# Design review: an antibody Fv against a Clostridium conserved domain protein

The surface this antibody covers on its target, a conserved domain protein from Clostridium, is made of short helical stretches and adjoining loops. It combines exposed hydrophobic side chains with polar and charged ones.

Target sequence: MKNKLKKLRLQFGLTQGELAQKLKVARPTISNIEREIYTPSGSLMIRIANFFGKPAEQIFFEDSVMQEEQKII

Starting design: VH: QVQLVQSGAEVKKPGASVKVSCKGSGYSLLNDLLHWVRQAPGQRLEWIGEITAKIRVDKYNQKFKGRVTLTVDISASTAYMELSSLRSEDTAVYYCARVPLYSDKSAFIWGQGTLVTVSS VL: DVVMTQSPLSLPVTPGEPASISCRSSQSLLSSDNGDTLNWYLQKPGQSPQLLIYGISNRASGVPDRFSGSGSGTDFTLKISRVEAEDVGVYYCMQKYDGLYTFGQGTKVEIK

In silico complex, binder last:
């Protein structure tokens, strides 16, 4: 699943380990989401969205077509 | 125009504490990564720590752990750095600096600096 | 702990001539997972530092094209193709590594 998690995390000054600690997940979970290897559960996507103060649909995208729509934010 | 305005110079005795303020003008500090950096006379810049109020994260250069506390008062639009157990080698200009949240650039925007002198 | 070493520490220059400042880190910039990078700052006399180069080679807004940054791994260079009088001050490299920040000693550039 395509996402902007790495971009947001770095904009907030966080390492993968620091974000993992705040979200109460393992560091590899953050790494695998950012590498687009792992698709987070709906509840994890909501927790991530709430943490950054952004709607989940502005962070997570189903397909490469969705990248053009990110620019309108 | 966003500006960081710091409190005035201070003179302290060894063993005391100092609390330097940094006021954000024209915006909320909730929208910042706030850094503190110091520069002793004729010495390099030295990073002290970072606070991100929006997510309630603070982190520190290990050299200062146990002696420094970073806080933000959002309602006053003011950040604070408190350094305890002062020694003569803590004499320096102390800067606050910001990086706006959601920015694609990691560029420090610096306050004017606050001279702290520690002398007997 | 990251150790940043700048060379030279003092650099007297003649206006119009090139200048080169090196910065060496004890920690290599091989991974971008945590946004590890290297920036250059200029501190002019009596002023706060100002950003010159970010992300090794990108000029900040308003920085003249006579300034360029390069390097990789542990070795980084700031070049000034033709030094001007307004370029005097102390130049610092800064490494962000694993979410922490370390500055070099500074290089004082002055007109001889």
């Amino acid at each position: 699943m395509k996402n902007k998690l790495k971009k947001l995390r770095l904009q907030f000054g966080l390492t993968q380990g620091e974000l993992a600690q705040k979200l109460k997940v393992a560091r590899p979970t953050i790494s695998n989401i950012e590498r687009e290897i792992y698709t987070p559960s709906g509840s994890l996507m909501i927790r991530i969205a709430n943490f950054f103060g952004k709607p989940a649909e502005q962070i997570f995208f189903e397909d490469s077509v969705m990248q053009e729509e990110q620019k309108i934010i | 125009q966003v500006q960081l305005v710091q409190s005035g110079a201070e003179v302290k005795k060894p063993g005391a504490s100092v609390k330097v303020s940094c006021k954000g003008s024209g915006y909320s500090l909730l929208n910042d990564l706030l850094h503190w950096v110091r520069q002793a006379p004729g010495q390099r810049l030295e990073w002290i720590g970072e606070i991100t109020a929006k997510i309630r994260v603070d982190k520190y250069n290990q050299k200062f752990k146990g002696r420094v506390t970073l806080t933000v008062d959002i309602s006053a639009s003011t950040a604070y750095m408190e350094l305890s157990s002062l020694r003569s080698e803590d004499t320096a200009v102390y800067y606050c600096a910001r990086v706006p949240l959601y920015s694609d650039k990691s560029a420090f925007i610096w306050g004017q600096g606050t001279l702290v002198t520690v002398s007997s | 702990d990251v150790v940043m070493t700048q060379s030279p520490l003092s650099l007297p220059v003649t206006p119009g001539e090139p200048a080169s400042i090196s910065c060496r880190s004890s920690q290599s910039l091989l991974s971008s997972d945590n946004g590890d990078t290297l920036n250059w700052y200029l501190q002019k006399p009596g002023q706060s530092p100002q950003l010159l180069i970010y992300g090794i080679s990108n000029r900040a807004s308003g920085v003249p094209d006579r300034f360029s940054g390069s390097g990789s791994g542990t070795d980084f260079t700031l070049k000034i193709s033709r030094v001007e009088a307004e370029d005097v001050g102390v130049y610092y490299c800064m490494q962000k590594y694993d979410g922490l920040y370390t500055f070099g000693q500074g290089t004082k550039v002055e007109i001889k």

Numbering runs sequentially along each chain, and binder residues are marked heavy or light. Nothing here is measured in a lab: the structures and the effect of each mutation are all computed predictions.

Initially, the heavy chain's binding loops (CDRs) gather around target Phe12, while CDR-L1 meets target Lys6, Arg9, Thr15 and Gln16. Each variant is compared with its parent, the best design so far.

## CDR-H3 near target Gln11 and Phe12

The first variant has asparagine in place of heavy Leu101, which rests against target Phe12. It comes out far behind in the prediction, with no reliable binding pose. A polar amide probably makes a poor partner for the aromatic ring.

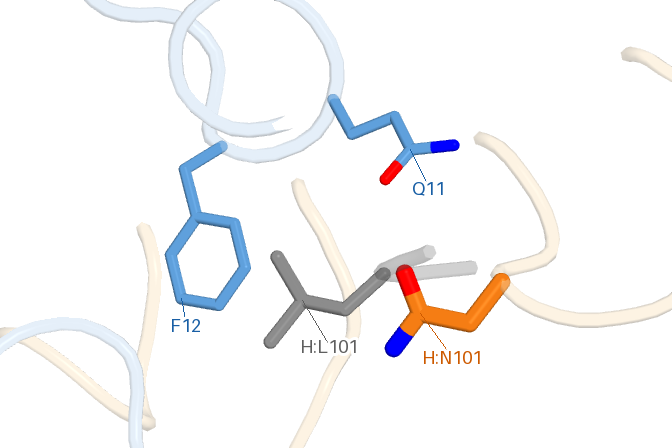
Asparagine (orange) in place of heavy Leu101 (gray), overlaid on the parent's pose with target Gln11 and Phe12 (blue). Each close-up shows one of several predicted models, with close polar atoms joined by dashes; a bond that most other predictions lack is treated as absent in the text.

Next comes glycine in place of heavy Ser103, which only grazes target Gln11. This is predicted to impair binding severely, and the binder's placement becomes uncertain. So slight a contact hardly explains the loss, but glycine may loosen the loop.

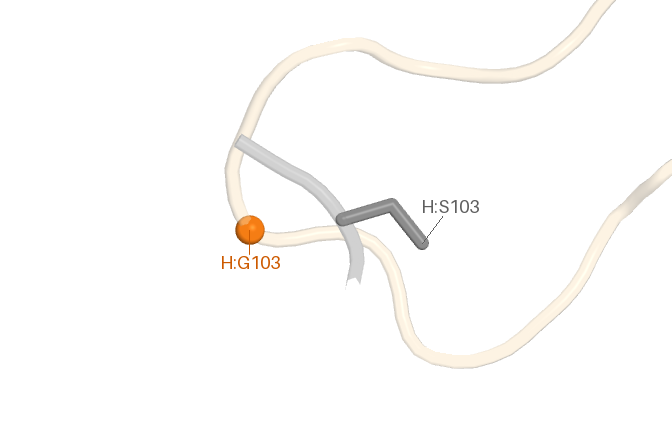
Glycine in place of heavy Ser103, overlaid on the parent's pose.

## CDR-H2 over target Leu14

Leucine in place of heavy Ile55 alters a side chain nestled against target Phe12, Leu14 and Phe51. The variant falls far behind in the prediction and yields no dependable pose. As the two residues are isomers, branching appears to matter here beyond hydrophobicity alone.

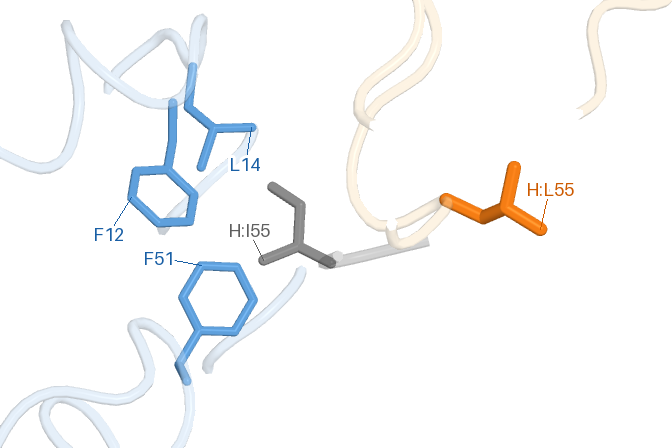
Leucine in place of heavy Ile55, overlaid on the parent's pose with target Phe12, Leu14 and Phe51.

Phenylalanine in place of heavy Val57, which touches target Leu14, is predicted to improve binding greatly. The ring keeps that contact and reaches target Glu18 and Lys22, probably covering the hydrocarbon parts of these charged side chains. The backbone of heavy Ile55 gains a hydrogen bond to target Lys22, although heavy Leu33 eases off target Phe12 and light Ser32 loses a hydrogen bond to target Lys6. This variant becomes the parent.

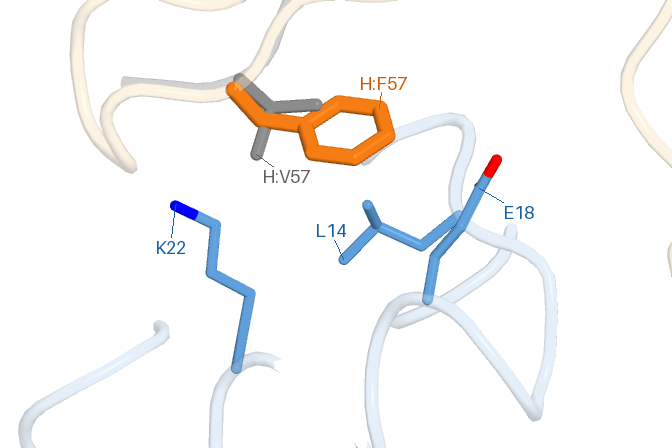
Phenylalanine in place of heavy Val57, with target Leu14, Glu18 and Lys22.

## CDR-L1

With glutamate in place of light Leu30, which has no lasting contact with the target, the prediction is about level. Glutamate finds no partner either, which probably explains the indifference. The parent is kept.

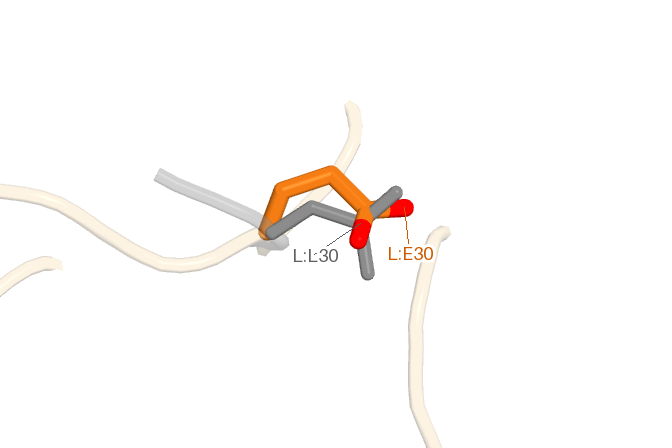
Glutamate in place of light Leu30, with the parent overlaid on the variant's pose.

## The heavy loops around target Phe12

Methionine in place of heavy Tyr102 replaces a residue that lies against target Leu8, Phe12 and Lys54 and hydrogen-bonds to the backbone of target Phe52. The prediction puts it far behind. Methionine touches only target Gln11 and Phe12, and hydrogen bonds from heavy Ile55 to target Lys22 and heavy Asp104 to target Gln11 disappear. Tyrosine's broad ring and hydroxyl seem to bridge parts of the site that a slender, flexible chain cannot.

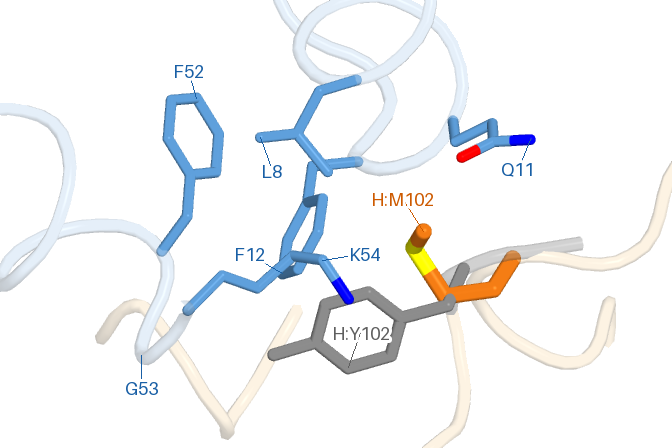
Methionine in place of heavy Tyr102, with target Leu8, Gln11, Phe12, Phe52, Gly53 and Lys54.

Asparagine in place of heavy Lys54, another residue leaning on target Phe12, is predicted to impair binding sharply. Asparagine scarcely reaches the ring, suggesting that lysine's long hydrocarbon stem supplies useful packing.

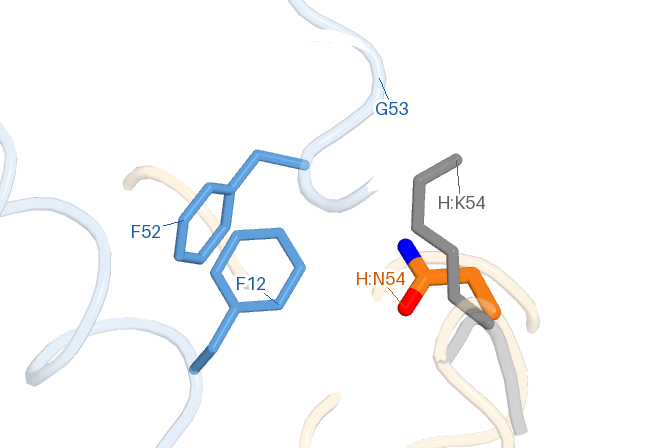
Asparagine in place of heavy Lys54, with target Phe12, Phe52 and Gly53.

Tyrosine in place of heavy Leu101 revisits that leucine's contact with target Phe12. The variant comes out far behind in the prediction, without a trustworthy pose. Taken with the asparagine result, this suggests a space suited to a moderately sized, nonpolar side chain.

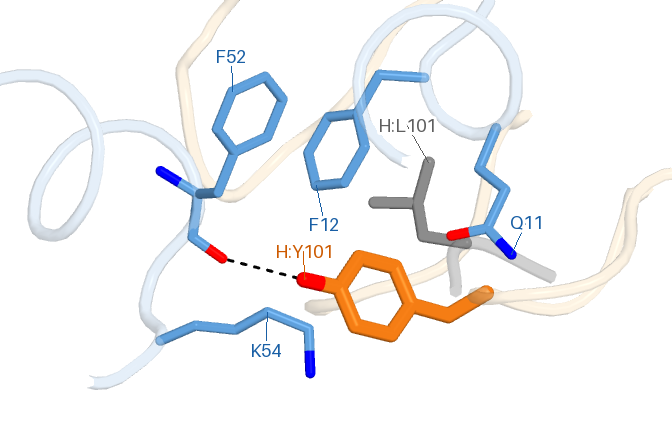
Tyrosine in place of heavy Leu101, with target Gln11, Phe12, Phe52 and Lys54.

In CDR-H1, arginine goes in place of heavy Leu33, which now only brushes target Phe12 and Gly13. The mutation is predicted to improve binding. Arginine settles against both residues, and light Ser32 regains its hydrogen bond to target Lys6. Longer reach is a plausible cause, since the arginine makes no salt bridge to the target. This variant, which also carries heavy Phe57, becomes the parent.

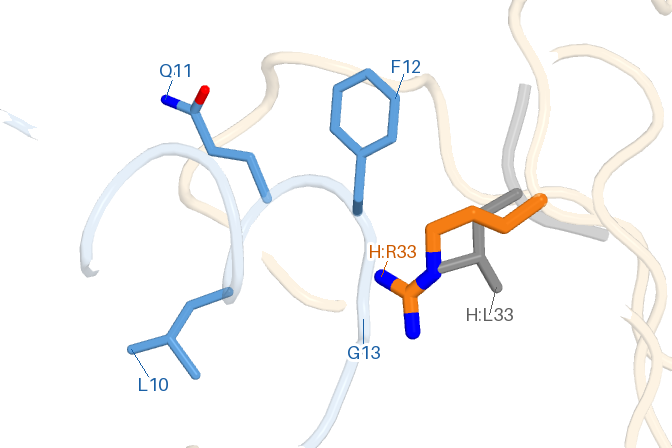
Arginine in place of heavy Leu33, with target Leu10, Gln11, Phe12 and Gly13.

Phenylalanine in place of heavy Lys54, still resting on target Phe12, leaves predicted binding about unchanged and is not adopted. The new ring holds that contact and adds target Phe52 and Gly53. Covering target Phe12, as lysine and phenylalanine do but asparagine does not, apparently matters more than charge or extra contacts.

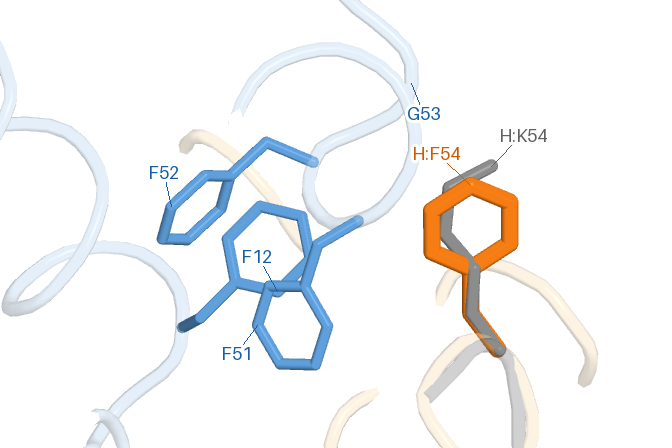
Phenylalanine in place of heavy Lys54, with target Phe12, Phe51, Phe52 and Gly53.

## CDR-H2 at target Lys22

Aspartate in place of heavy Arg56 reverses the charge of a residue whose backbone hydrogen-bonds to target Lys22. It comes out roughly even in the prediction, so the parent stays. The bond survives, presumably because it needs no particular side chain. Elsewhere, light Asp33 trades a salt bridge with target Lys6 for contact with target Gln16.

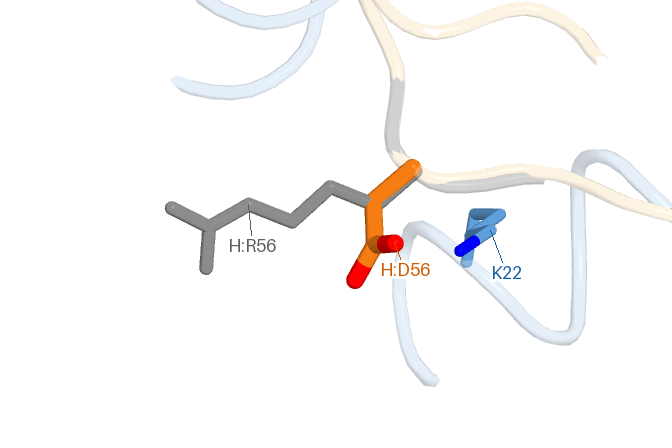
Aspartate in place of heavy Arg56, with target Lys22.

## Along the target loop from Gly13 to Thr15

In CDR-L3, asparagine in place of light Asp98, which skims target Thr15, makes little predicted difference and is not kept. The contact remains marginal, so the negative charge seems dispensable.

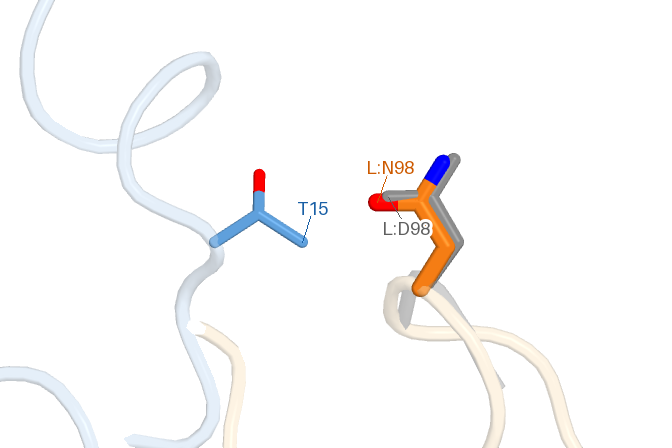
Asparagine in place of light Asp98, with target Thr15.

Glutamate in place of heavy Arg33 changes the side chain lying across target Phe12 and Gly13. Predicted binding is badly impaired, and no reliable pose emerges. A shorter, acidic side chain may lose the packing while bringing negative charge near backbone carbonyls at the end of the target helix.

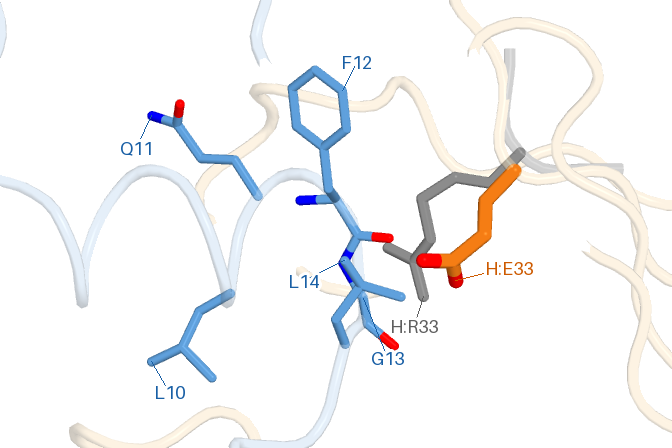
Glutamate in place of heavy Arg33, overlaid on the parent's pose with target Leu10 through Leu14.

Glutamate in place of light Asp98 lengthens the side chain that grazes target Thr15. The prediction is about level, and the parent stands. Glutamate also makes only glancing contact, while light Ser32 loses its hydrogen bond to target Lys6. Light position 98 again appears to contribute little.

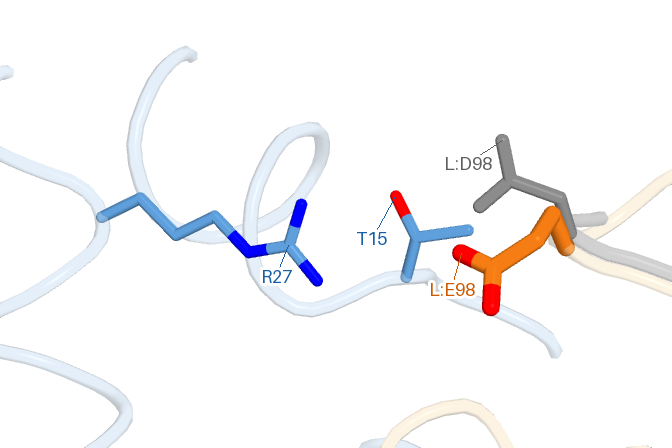
Glutamate in place of light Asp98, with target Thr15 and Arg27.

Arginine in place of heavy Glu50, a CDR-H2 residue just reaching target Gly13, comes out behind in the prediction. Yet arginine presses against target Gly13 and hydrogen-bonds to the backbones of target Phe12 and Gly13. These contacts do not explain the loss; repulsion from heavy Arg33 is one possibility.

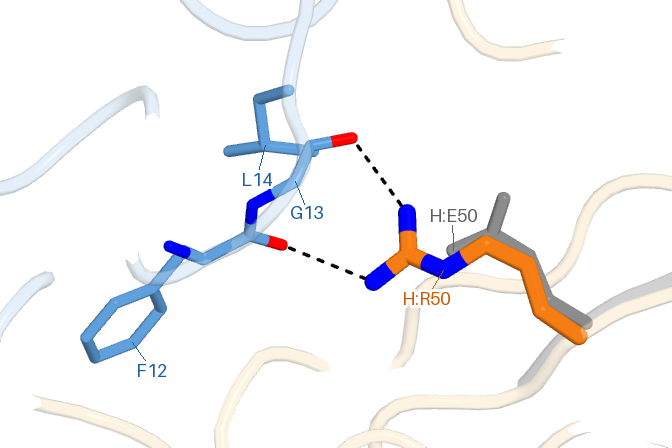
Arginine in place of heavy Glu50, with target Phe12, Gly13 and Leu14.

Tyrosine in place of heavy Arg33, the partner of target Phe12 and Gly13, is predicted to impair binding greatly. Tyrosine touches the same residues, so contacts alone give no explanation. A rigid ring may fit less well than the more adaptable arginine or leucine.

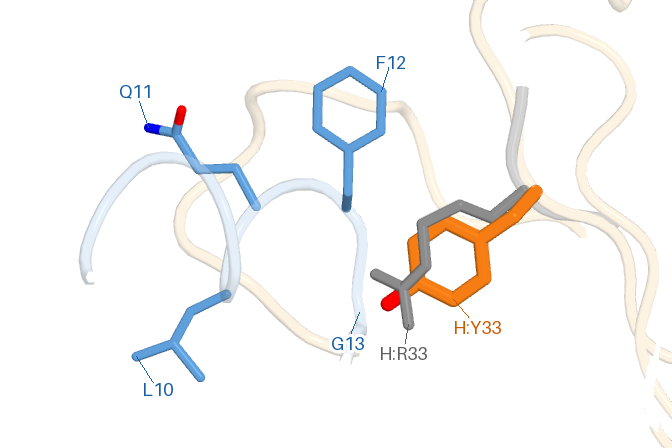
Tyrosine in place of heavy Arg33, with target Leu10, Gln11, Phe12 and Gly13.

## The whole interface

The best design has arginine in place of heavy Leu33 and phenylalanine in place of heavy Val57. It comes out far ahead of the start in the prediction, with a confidently modelled interface.

Final design: VH: QVQLVQSGAEVKKPGASVKVSCKGSGYSLLNDRLHWVRQAPGQRLEWIGEITAKIRFDKYNQKFKGRVTLTVDISASTAYMELSSLRSEDTAVYYCARVPLYSDKSAFIWGQGTLVTVSS VL: DVVMTQSPLSLPVTPGEPASISCRSSQSLLSSDNGDTLNWYLQKPGQSPQLLIYGISNRASGVPDRFSGSGSGTDFTLKISRVEAEDVGVYYCMQKYDGLYTFGQGTKVEIK

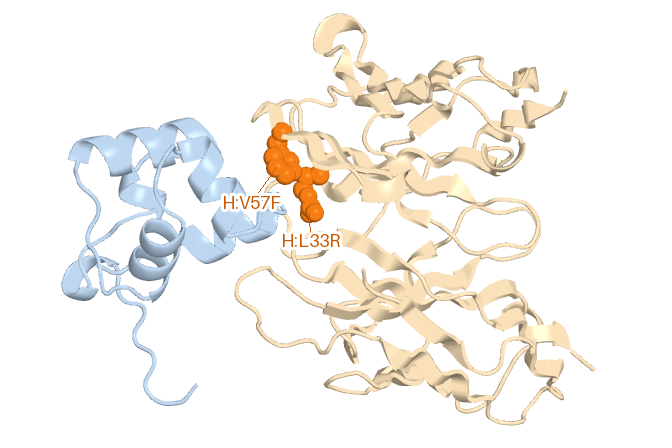
The final complex, with the target pale blue, the binder pale orange and the changed side chains, heavy Arg33 and Phe57, as orange spheres.

The predictions favor a close-fitting collar around target Phe12: long, flexible arginine at heavy 33, lysine or phenylalanine at heavy 54, beta-branched isoleucine at heavy 55, leucine at heavy 101 and tyrosine at heavy 102. An aromatic ring at heavy 57 extends the packing from target Leu14 to Glu18 and Lys22.

Polar contacts surround this core, from heavy Lys59 to target Glu18, heavy Asp104 to target Gln11, and light Ser32 through Asn34 to target Lys6, Arg9 and Gln16, though no variant tests them directly. Heavy 56 and light 30 and 98 tolerate the mutations tried, without gain.

The predictions argue against shortening or reshaping the collar's side chains on the strength of chemical similarity alone. They also disfavor asparagine at heavy 54 or 101, tyrosine at heavy 33 or 101, glutamate at heavy 33, glycine at heavy 103 and arginine at heavy 50.